# A helical minibinder against a HIT family hydrolase

The starting design is a 92-residue minibinder that meets its target, a HIT family hydrolase, with three of its helices. Every effect on binding described here, like every structure, is computed rather than measured.

Target sequence: MSKNPICPFCAPANSEVILSNDHAFAIYDGYPVTPGHTLIVPKRHIASFFEATKEEQAAMFELLAEMRERLKSPPSSLSEMGETNKHSENTECLSIPDGYNIGINDGPAAGQTVMHMHIHLIPRYAGDTNDPRGGVRWIMPVKAPYWKKS

Starting binder: MSEEELKEFKALRKEVRQKALALLRRLKAQGASRGAIINLYQSLEDIARAKNKDELRKAVIFMSKQQPHYLETPQEFKQFEELMKELFALVA

Modelled complex:
């Protein structure tokens, strides 16, 4: 009973899976907000992170770390193809995130719409927003800019 | 994988990467968005990590699904579609 054939996450196509371990897999988000936006998904159909076993929680966080390391890997493509010119050094580093927002929409009140839980890994790149202050606080826009309340 | 199969795979991976890199250079010269450039670099890294033809095909599929989110002009879409046609033919 751990799989639901109607659920989009219970039986992902092999072609969608980036990485996998005993209890979880990683896929790219179908509606990414930044390049590299990833979902870490438990293999078992559970609606909440708090229904996960300790082993499942550990497996999800291990995969989260592996995906972060994958996103951090320095670009090697130009040198391997005979390009050794240094003029593209800033461009080669453009694919490396400068930070991450990590979160779970746990429950409909928090915006969960698919009742198979998943962790969002959202890479951030310096300058990708005018003012990054607040981060996850922006889920509540009226409260988020705490630095304006003086 | 035999020594000969590995050589063939590495040659295929190199060709796939070279074609994708050519698009990256073109998009940079045309002033494409930062997201388009970042995503295509990440696609090049997915290709570089591939250890066999199945993983290479996956990297091409990842690119085909993710890159369009960052393209903005009809010219960029046309160039990307031509690349995907070539790459899917190579990794079939």
């Amino acid at each position: 009973m751990s799989k639901n054939p109607i659920c989009p996450f219970c039986a992902p196509a092999n072609s969608e899976v980036i990485l996998s371990n005993d209890h979880a897999f990683a896929i790219y988000d179908g509606y990414p907000v930044t390049p590299g936006h990833t979902l870490i998904v438990p293999k078992r159909h559970i609606a909440s992170f708090f229904e996960a076993t300790k082993e499942e929680q550990a497996a999800m966080f291990e995969l989260l770390a592996e995906m972060r390391e994958r996103l951090k890997s320095p670009p090697s493509s130009l040198s391997e193809m005979g390009e050794t010119n240094k003029h593209s050094e800033n461009t080669e580093c453009l694919s490396i995130p400068d930070g991450y927002n990590i979160g779970i929409n746990d429950g409909p009140a928090a915006g969960q719409t698919v009742m198979h839980m998943h962790i969002h890994l959202i890479p951030r790149y310096a300058g990708d927003t005018n003012d990054p202050r607040g981060g996850v606080r922006w889920i509540m826009p009226v409260k988020a800019p705490y630095w304006k309340k003086s | 994988m035999s020594e000969e199969e590995l050589k063939e795979f590495k040659a295929l991976r190199k060709e796939v990467r070279q074609k994708a890199l050519a698009l990256l250079r073109r998009l940079k010269a045309q002033g494409a968005s930062r997201g388009a450039i970042i995503n295509l670099y990440q696609s090049l890294e997915d290709i570089a990590r591939a250890k066999n033809k199945d993983e290479l095909r996956k990297a091409v599929i990842f690119m085909s699904k993710q890159q369009p989110h960052y393209l903005e002009t009809p010219q960029e879409f046309k160039q990307f579609e031509e690349l995907m046609k070539e790459l899917f033919a190579l990794v079939a």

Helix 1 of the binder lies against target E80 and M81. Helix 2 runs from target Y125 and P35 across to R70 and P75, and helix 3 follows target residues N14 to I18 and Y28 to P35. Each mutant carries one swap in the binder and is compared with the template, the best design so far.

## The edges of the interface

The mutant R25F is a poorer predicted binder than the start. Binder R25, on helix 1, has no lasting partner on the target, and the phenylalanine version cannot be placed reliably, so the contacts leave this loss unexplained.

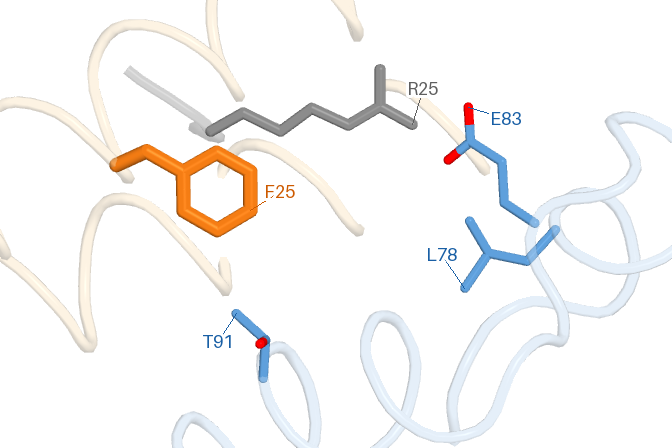
R25F near target L78, E83 and T91, with the old side chain gray, the new one orange and target residues blue. Throughout, dashed lines are the polar contacts of just the one model drawn; the description keeps to bonds found in a majority of the models.

With L21T, computed binding goes down sharply. The leucine rests against target M81, whereas the threonine mutant finds no dependable position. Threonine is shorter, more polar and less comfortable in a helix, so it probably weakens this hydrophobic contact.

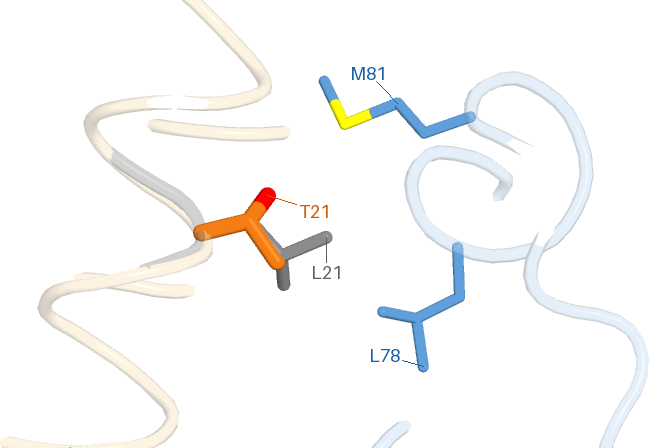
L21T laid onto the template's pose, beside target L78 and M81.

D54T leaves predicted binding about where it was. Neither aspartate nor threonine at this helix 3 position steadily engages the target, which fits the indifference. The template keeps D54.

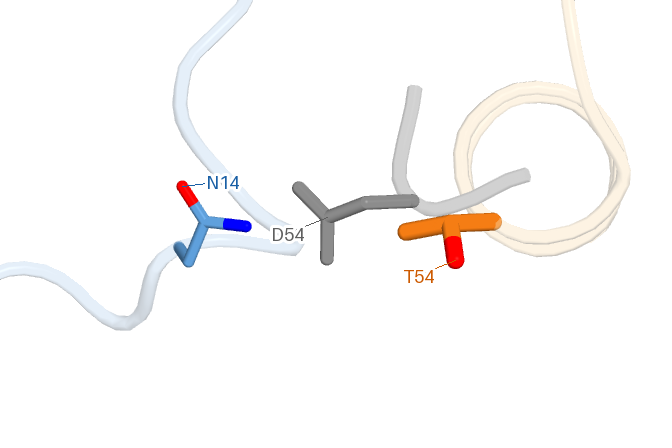
The D54T swap, with target N14.

## Helices 2 and 3 across the target surface

Y70L brings a large predicted loss. The binder's tyrosine, on helix 3, lies over target T34 and P35 and hydrogen-bonds to the T34 backbone. The mutant's placement is uncertain, but leucine has neither the flat ring nor the hydroxyl, and either could matter.

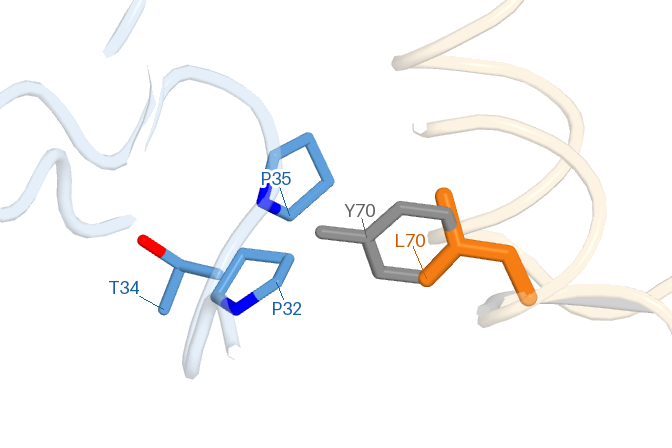
Y70L overlaid on the template's pose, with target P32, T34 and P35.

The charge reversal R49E is far inferior by the score. Binder R49, on helix 2, lies along target R70 despite their like charges, and hydrogen-bonds to that residue's backbone and to target S73. Glutamate looks like a natural partner for an arginine, yet no credible complex emerges. I suspect the hydrogen bonds outweigh the repulsion, since a carboxylate cannot donate to a backbone carbonyl.

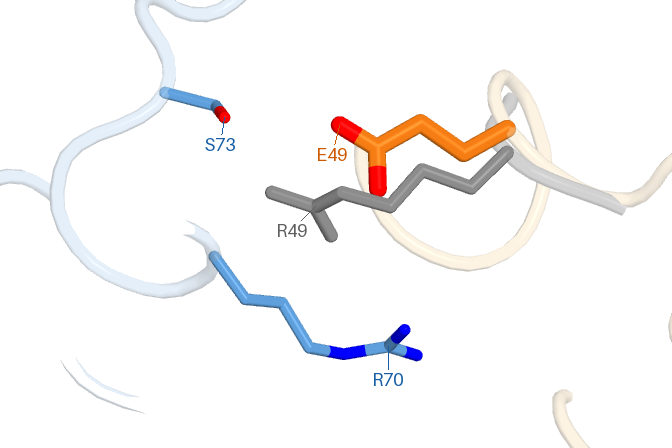
R49E set onto the template's pose, next to target R70 and S73.

L44P makes a much poorer predicted binder. Binder L44 has no persistent contact with the target, and the mutant has no well-defined bound position. Proline lacks a backbone NH and probably distorts helix 2, which carries much of the interface.

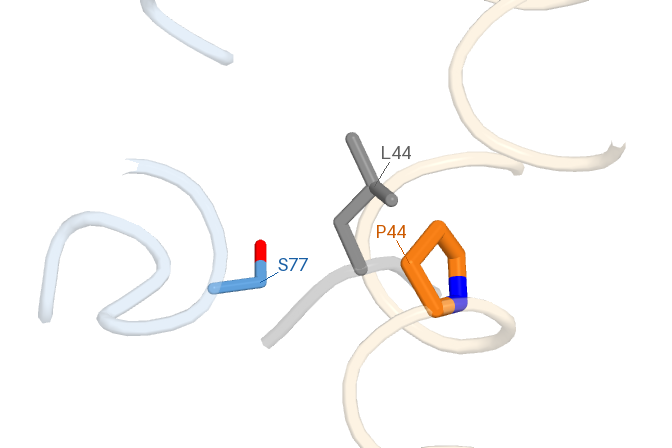
The L44P swap, with target S77.

F62H is roughly level with the template by the score. The phenylalanine nestles among target E16, I18 and Y28; of these, histidine keeps only Y28, but it adds a hydrogen bond to the backbone of target S15. Binder R49 also picks up target P75 and the S73 backbone. The changes appear to cancel, and F62 stays.

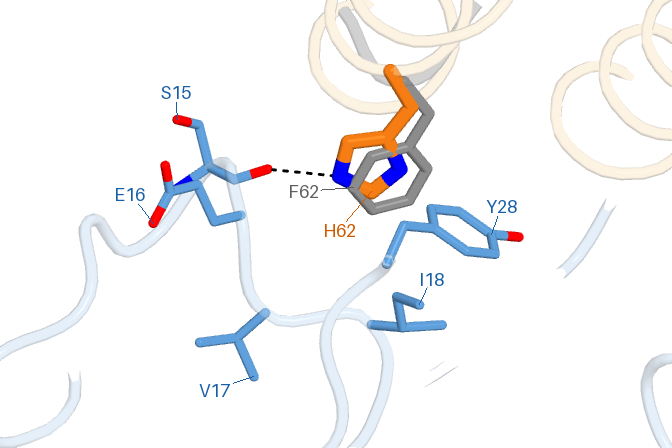
F62H among target S15, E16, V17, I18 and Y28.

Computed binding falls steeply with L44Y. There is no steady leucine contact to lose, and no trustworthy mutant complex to inspect. Tyrosine is far easier on a helix than proline, so the two results together suggest that side-chain fit matters here too, perhaps within the binder's own fold.

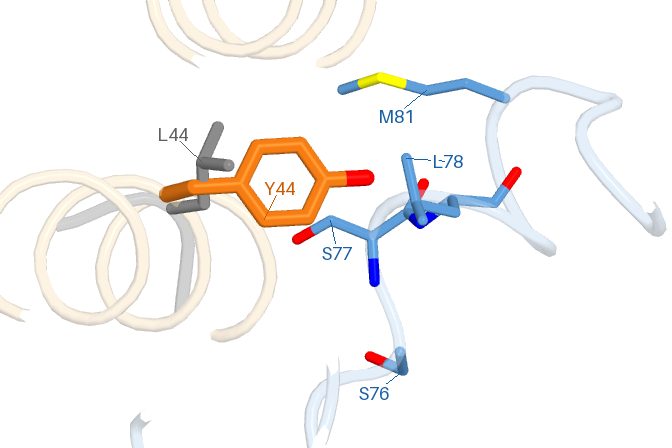
L44Y laid onto the template's pose, with target S76, S77, L78 and M81.

The mutant Y70M shows a large predicted loss. Tyrosine's hold on target T34 and P35 gives way to a complex that cannot be modelled with confidence. Flexible methionine thus fares as leucine does, suggesting that hydrophobicity alone is not enough for this target loop.

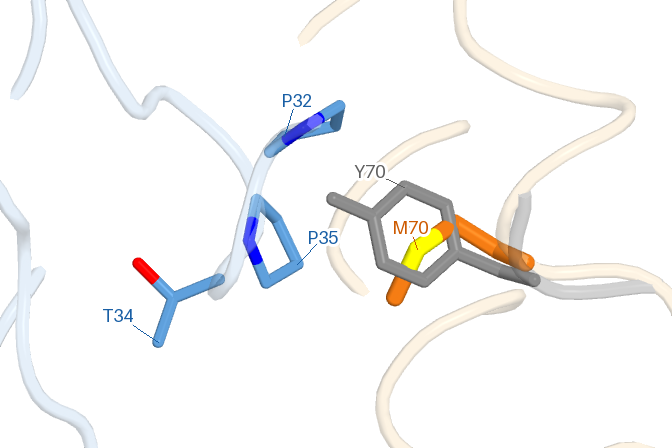
Y70M superimposed on the template's pose, beside target P32, T34 and P35.

## Helix 1 near target M81

R25I is far inferior to the template by the score. Again the arginine has no stable contact to explain the result, and the mutant's position is unresolved. Both replacements tried here are hydrophobic, so the site may prefer a polar or charged side chain.

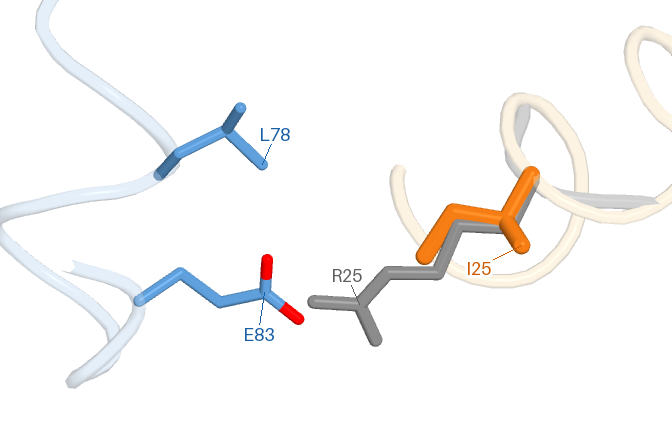
R25I overlaid on the template's pose, near target L78 and E83.

L21P sends computed binding down a long way. It removes the leucine that meets target M81 and leaves no convincing bound arrangement. As with threonine, the likely cost is a lost hydrophobic contact together with a less stable helix. The starting design is still the template.

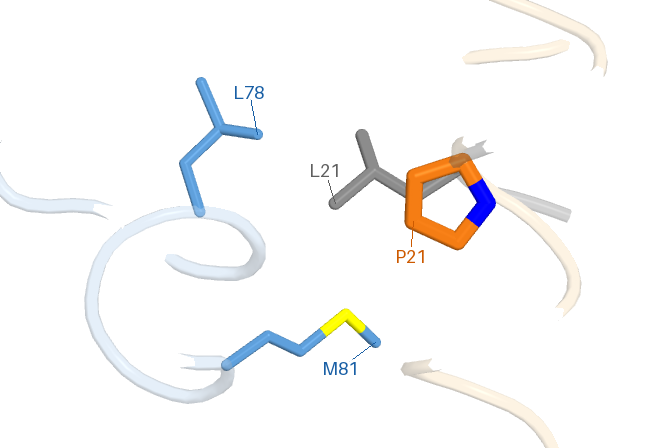
L21P placed on the template's pose, with target L78 and M81.

## Around target Y28, P35 and Y125

Q42I brings a large predicted gain and becomes the template. The glutamine, on helix 2, touches target P35 and hydrogen-bonds to target Y125 and the backbones of G36 and S95. Isoleucine keeps only the P35 contact. Burying an amide means stripping away its water, and my reading is that those hydrogen bonds scarcely repay the cost, whereas a hydrocarbon side chain settles cheaply against the proline ring.

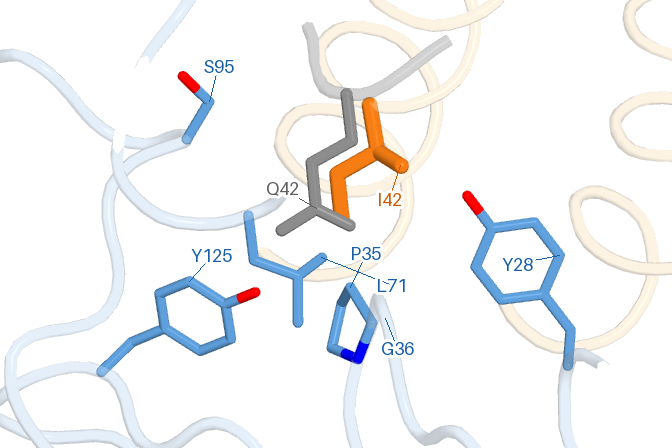
Q42I among target Y28, P35, G36, L71, S95 and Y125.

On this template, Q66K is a much poorer predicted binder. Binder Q66 leans on target Y28 and hydrogen-bonds to the D29 backbone, while the lysine mutant cannot be positioned with any assurance. Lysine probably fails to reproduce the amide's geometry and brings a charge into a site suited to a neutral group.

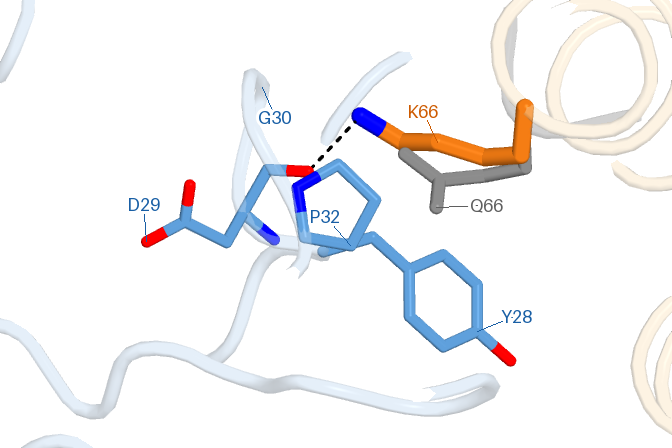
Q66K with target Y28, D29, G30 and P32.

With I42S, computed binding drops heavily. The isoleucine that covers target P35 is gone, and the model settles on no clear complex. Serine is small and polar, and as both it and glutamine trail isoleucine, the position seems to want nonpolar bulk. I42 stays.

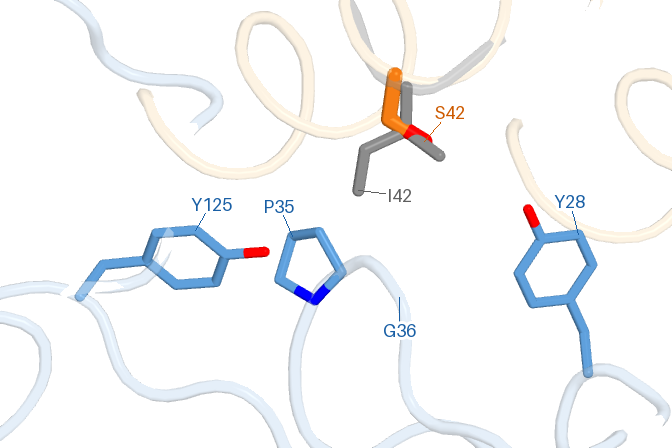
I42S laid onto the template's pose, with target Y28, P35, G36 and Y125.

R34L is inferior by the score and is not kept. In the template, binder R34 hydrogen-bonds to the backbone of target A126. Leucine cannot do that and touches target L94 instead, which apparently does not compensate at this end of helix 2.

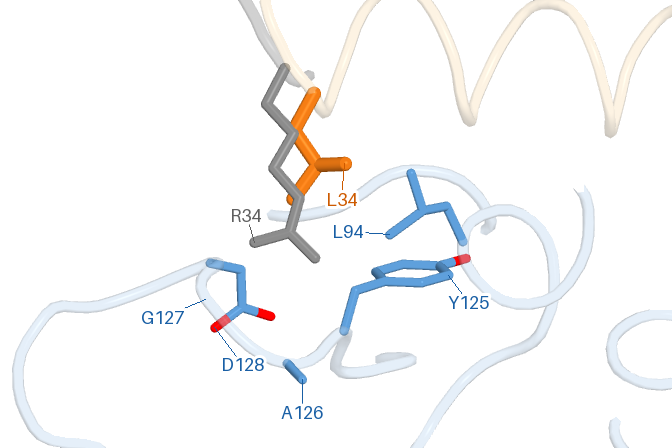
R34L beside target L94, Y125, A126, G127 and D128.

## The target segment from L78 to S95

Computed binding goes up sharply with R17F, and the swap joins Q42I in the template. Binder R17 forms a salt bridge with target E80 in the starting design, but in the Q42I background it only lies against M81. Phenylalanine engages both L78 and M81, and its ring plausibly suits that greasy patch better than a charged group does. Elsewhere, binder K14 now reaches target M81, binder A48 meets target L78, and binder R34 regains its contact with target Y125.

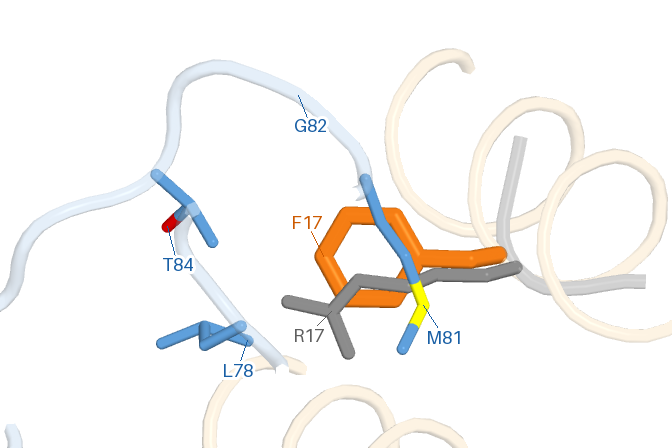
R17F with target L78, M81, G82 and T84.

Y41Q gives a predicted gain and is carried forward. The tyrosine simply rests on target S95. Glutamine fits along target C93, L94 and S95 and hydrogen-bonds to the E92 and L94 backbones, probably because a slim amide that both donates and accepts matches exposed main chain. Binder L21 and R25 also gain contact with target E92, and binder E45 bonds to the backbone of target S95.

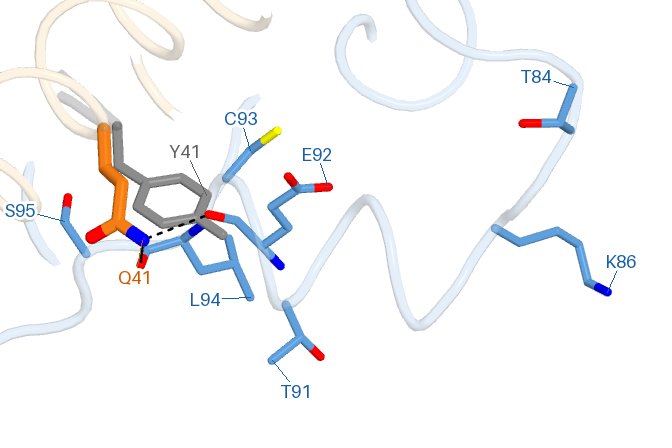
Y41Q among target T84, K86, T91, E92, C93, L94 and S95.

## The whole interface

The top-ranked design in the series is R17F+Y41Q+Q42I. It is a far better predicted binder than the start, and its interface is modelled with confidence.

Final binder: MSEEELKEFKALRKEVFQKALALLRRLKAQGASRGAIINLQISLEDIARAKNKDELRKAVIFMSKQQPHYLETPQEFKQFEELMKELFALVA

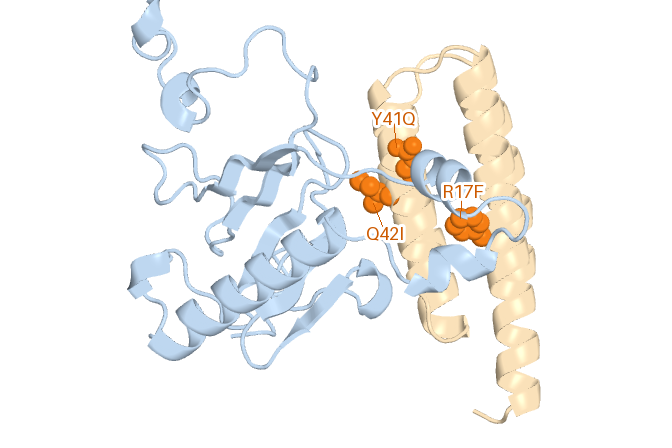
The final complex, with the target pale blue, the binder pale orange and the side chains that differ from the start as orange spheres.

The predictions favor hydrophobic side chains where the target offers nonpolar surface: an aromatic ring at binder position 17 against target L78 and M81, and isoleucine at 42 against target P35. They also favor keeping binder L21 and L44, both of which touch target C93 in the final model.

Where the target presents backbone, they favor side chains that can hydrogen-bond to it. On helix 2 these are R34 for target A126, Q41 for target E92 and L94, and R49 for target R70 and S73. On helix 3 they are Q66 for target D29 and Y70 for target T34. Binder R25, which ends in a salt bridge with target E92, is also worth keeping. There is more freedom at binder positions 54 and 62, which accept threonine and histidine respectively.

The swaps to avoid in the binder, by these predictions, are proline within helices 1 and 2, small polar residues at 21 or 42, tyrosine at 44, glutamate at 49, lysine at 66, and purely hydrophobic replacements for R25, R34 or Y70.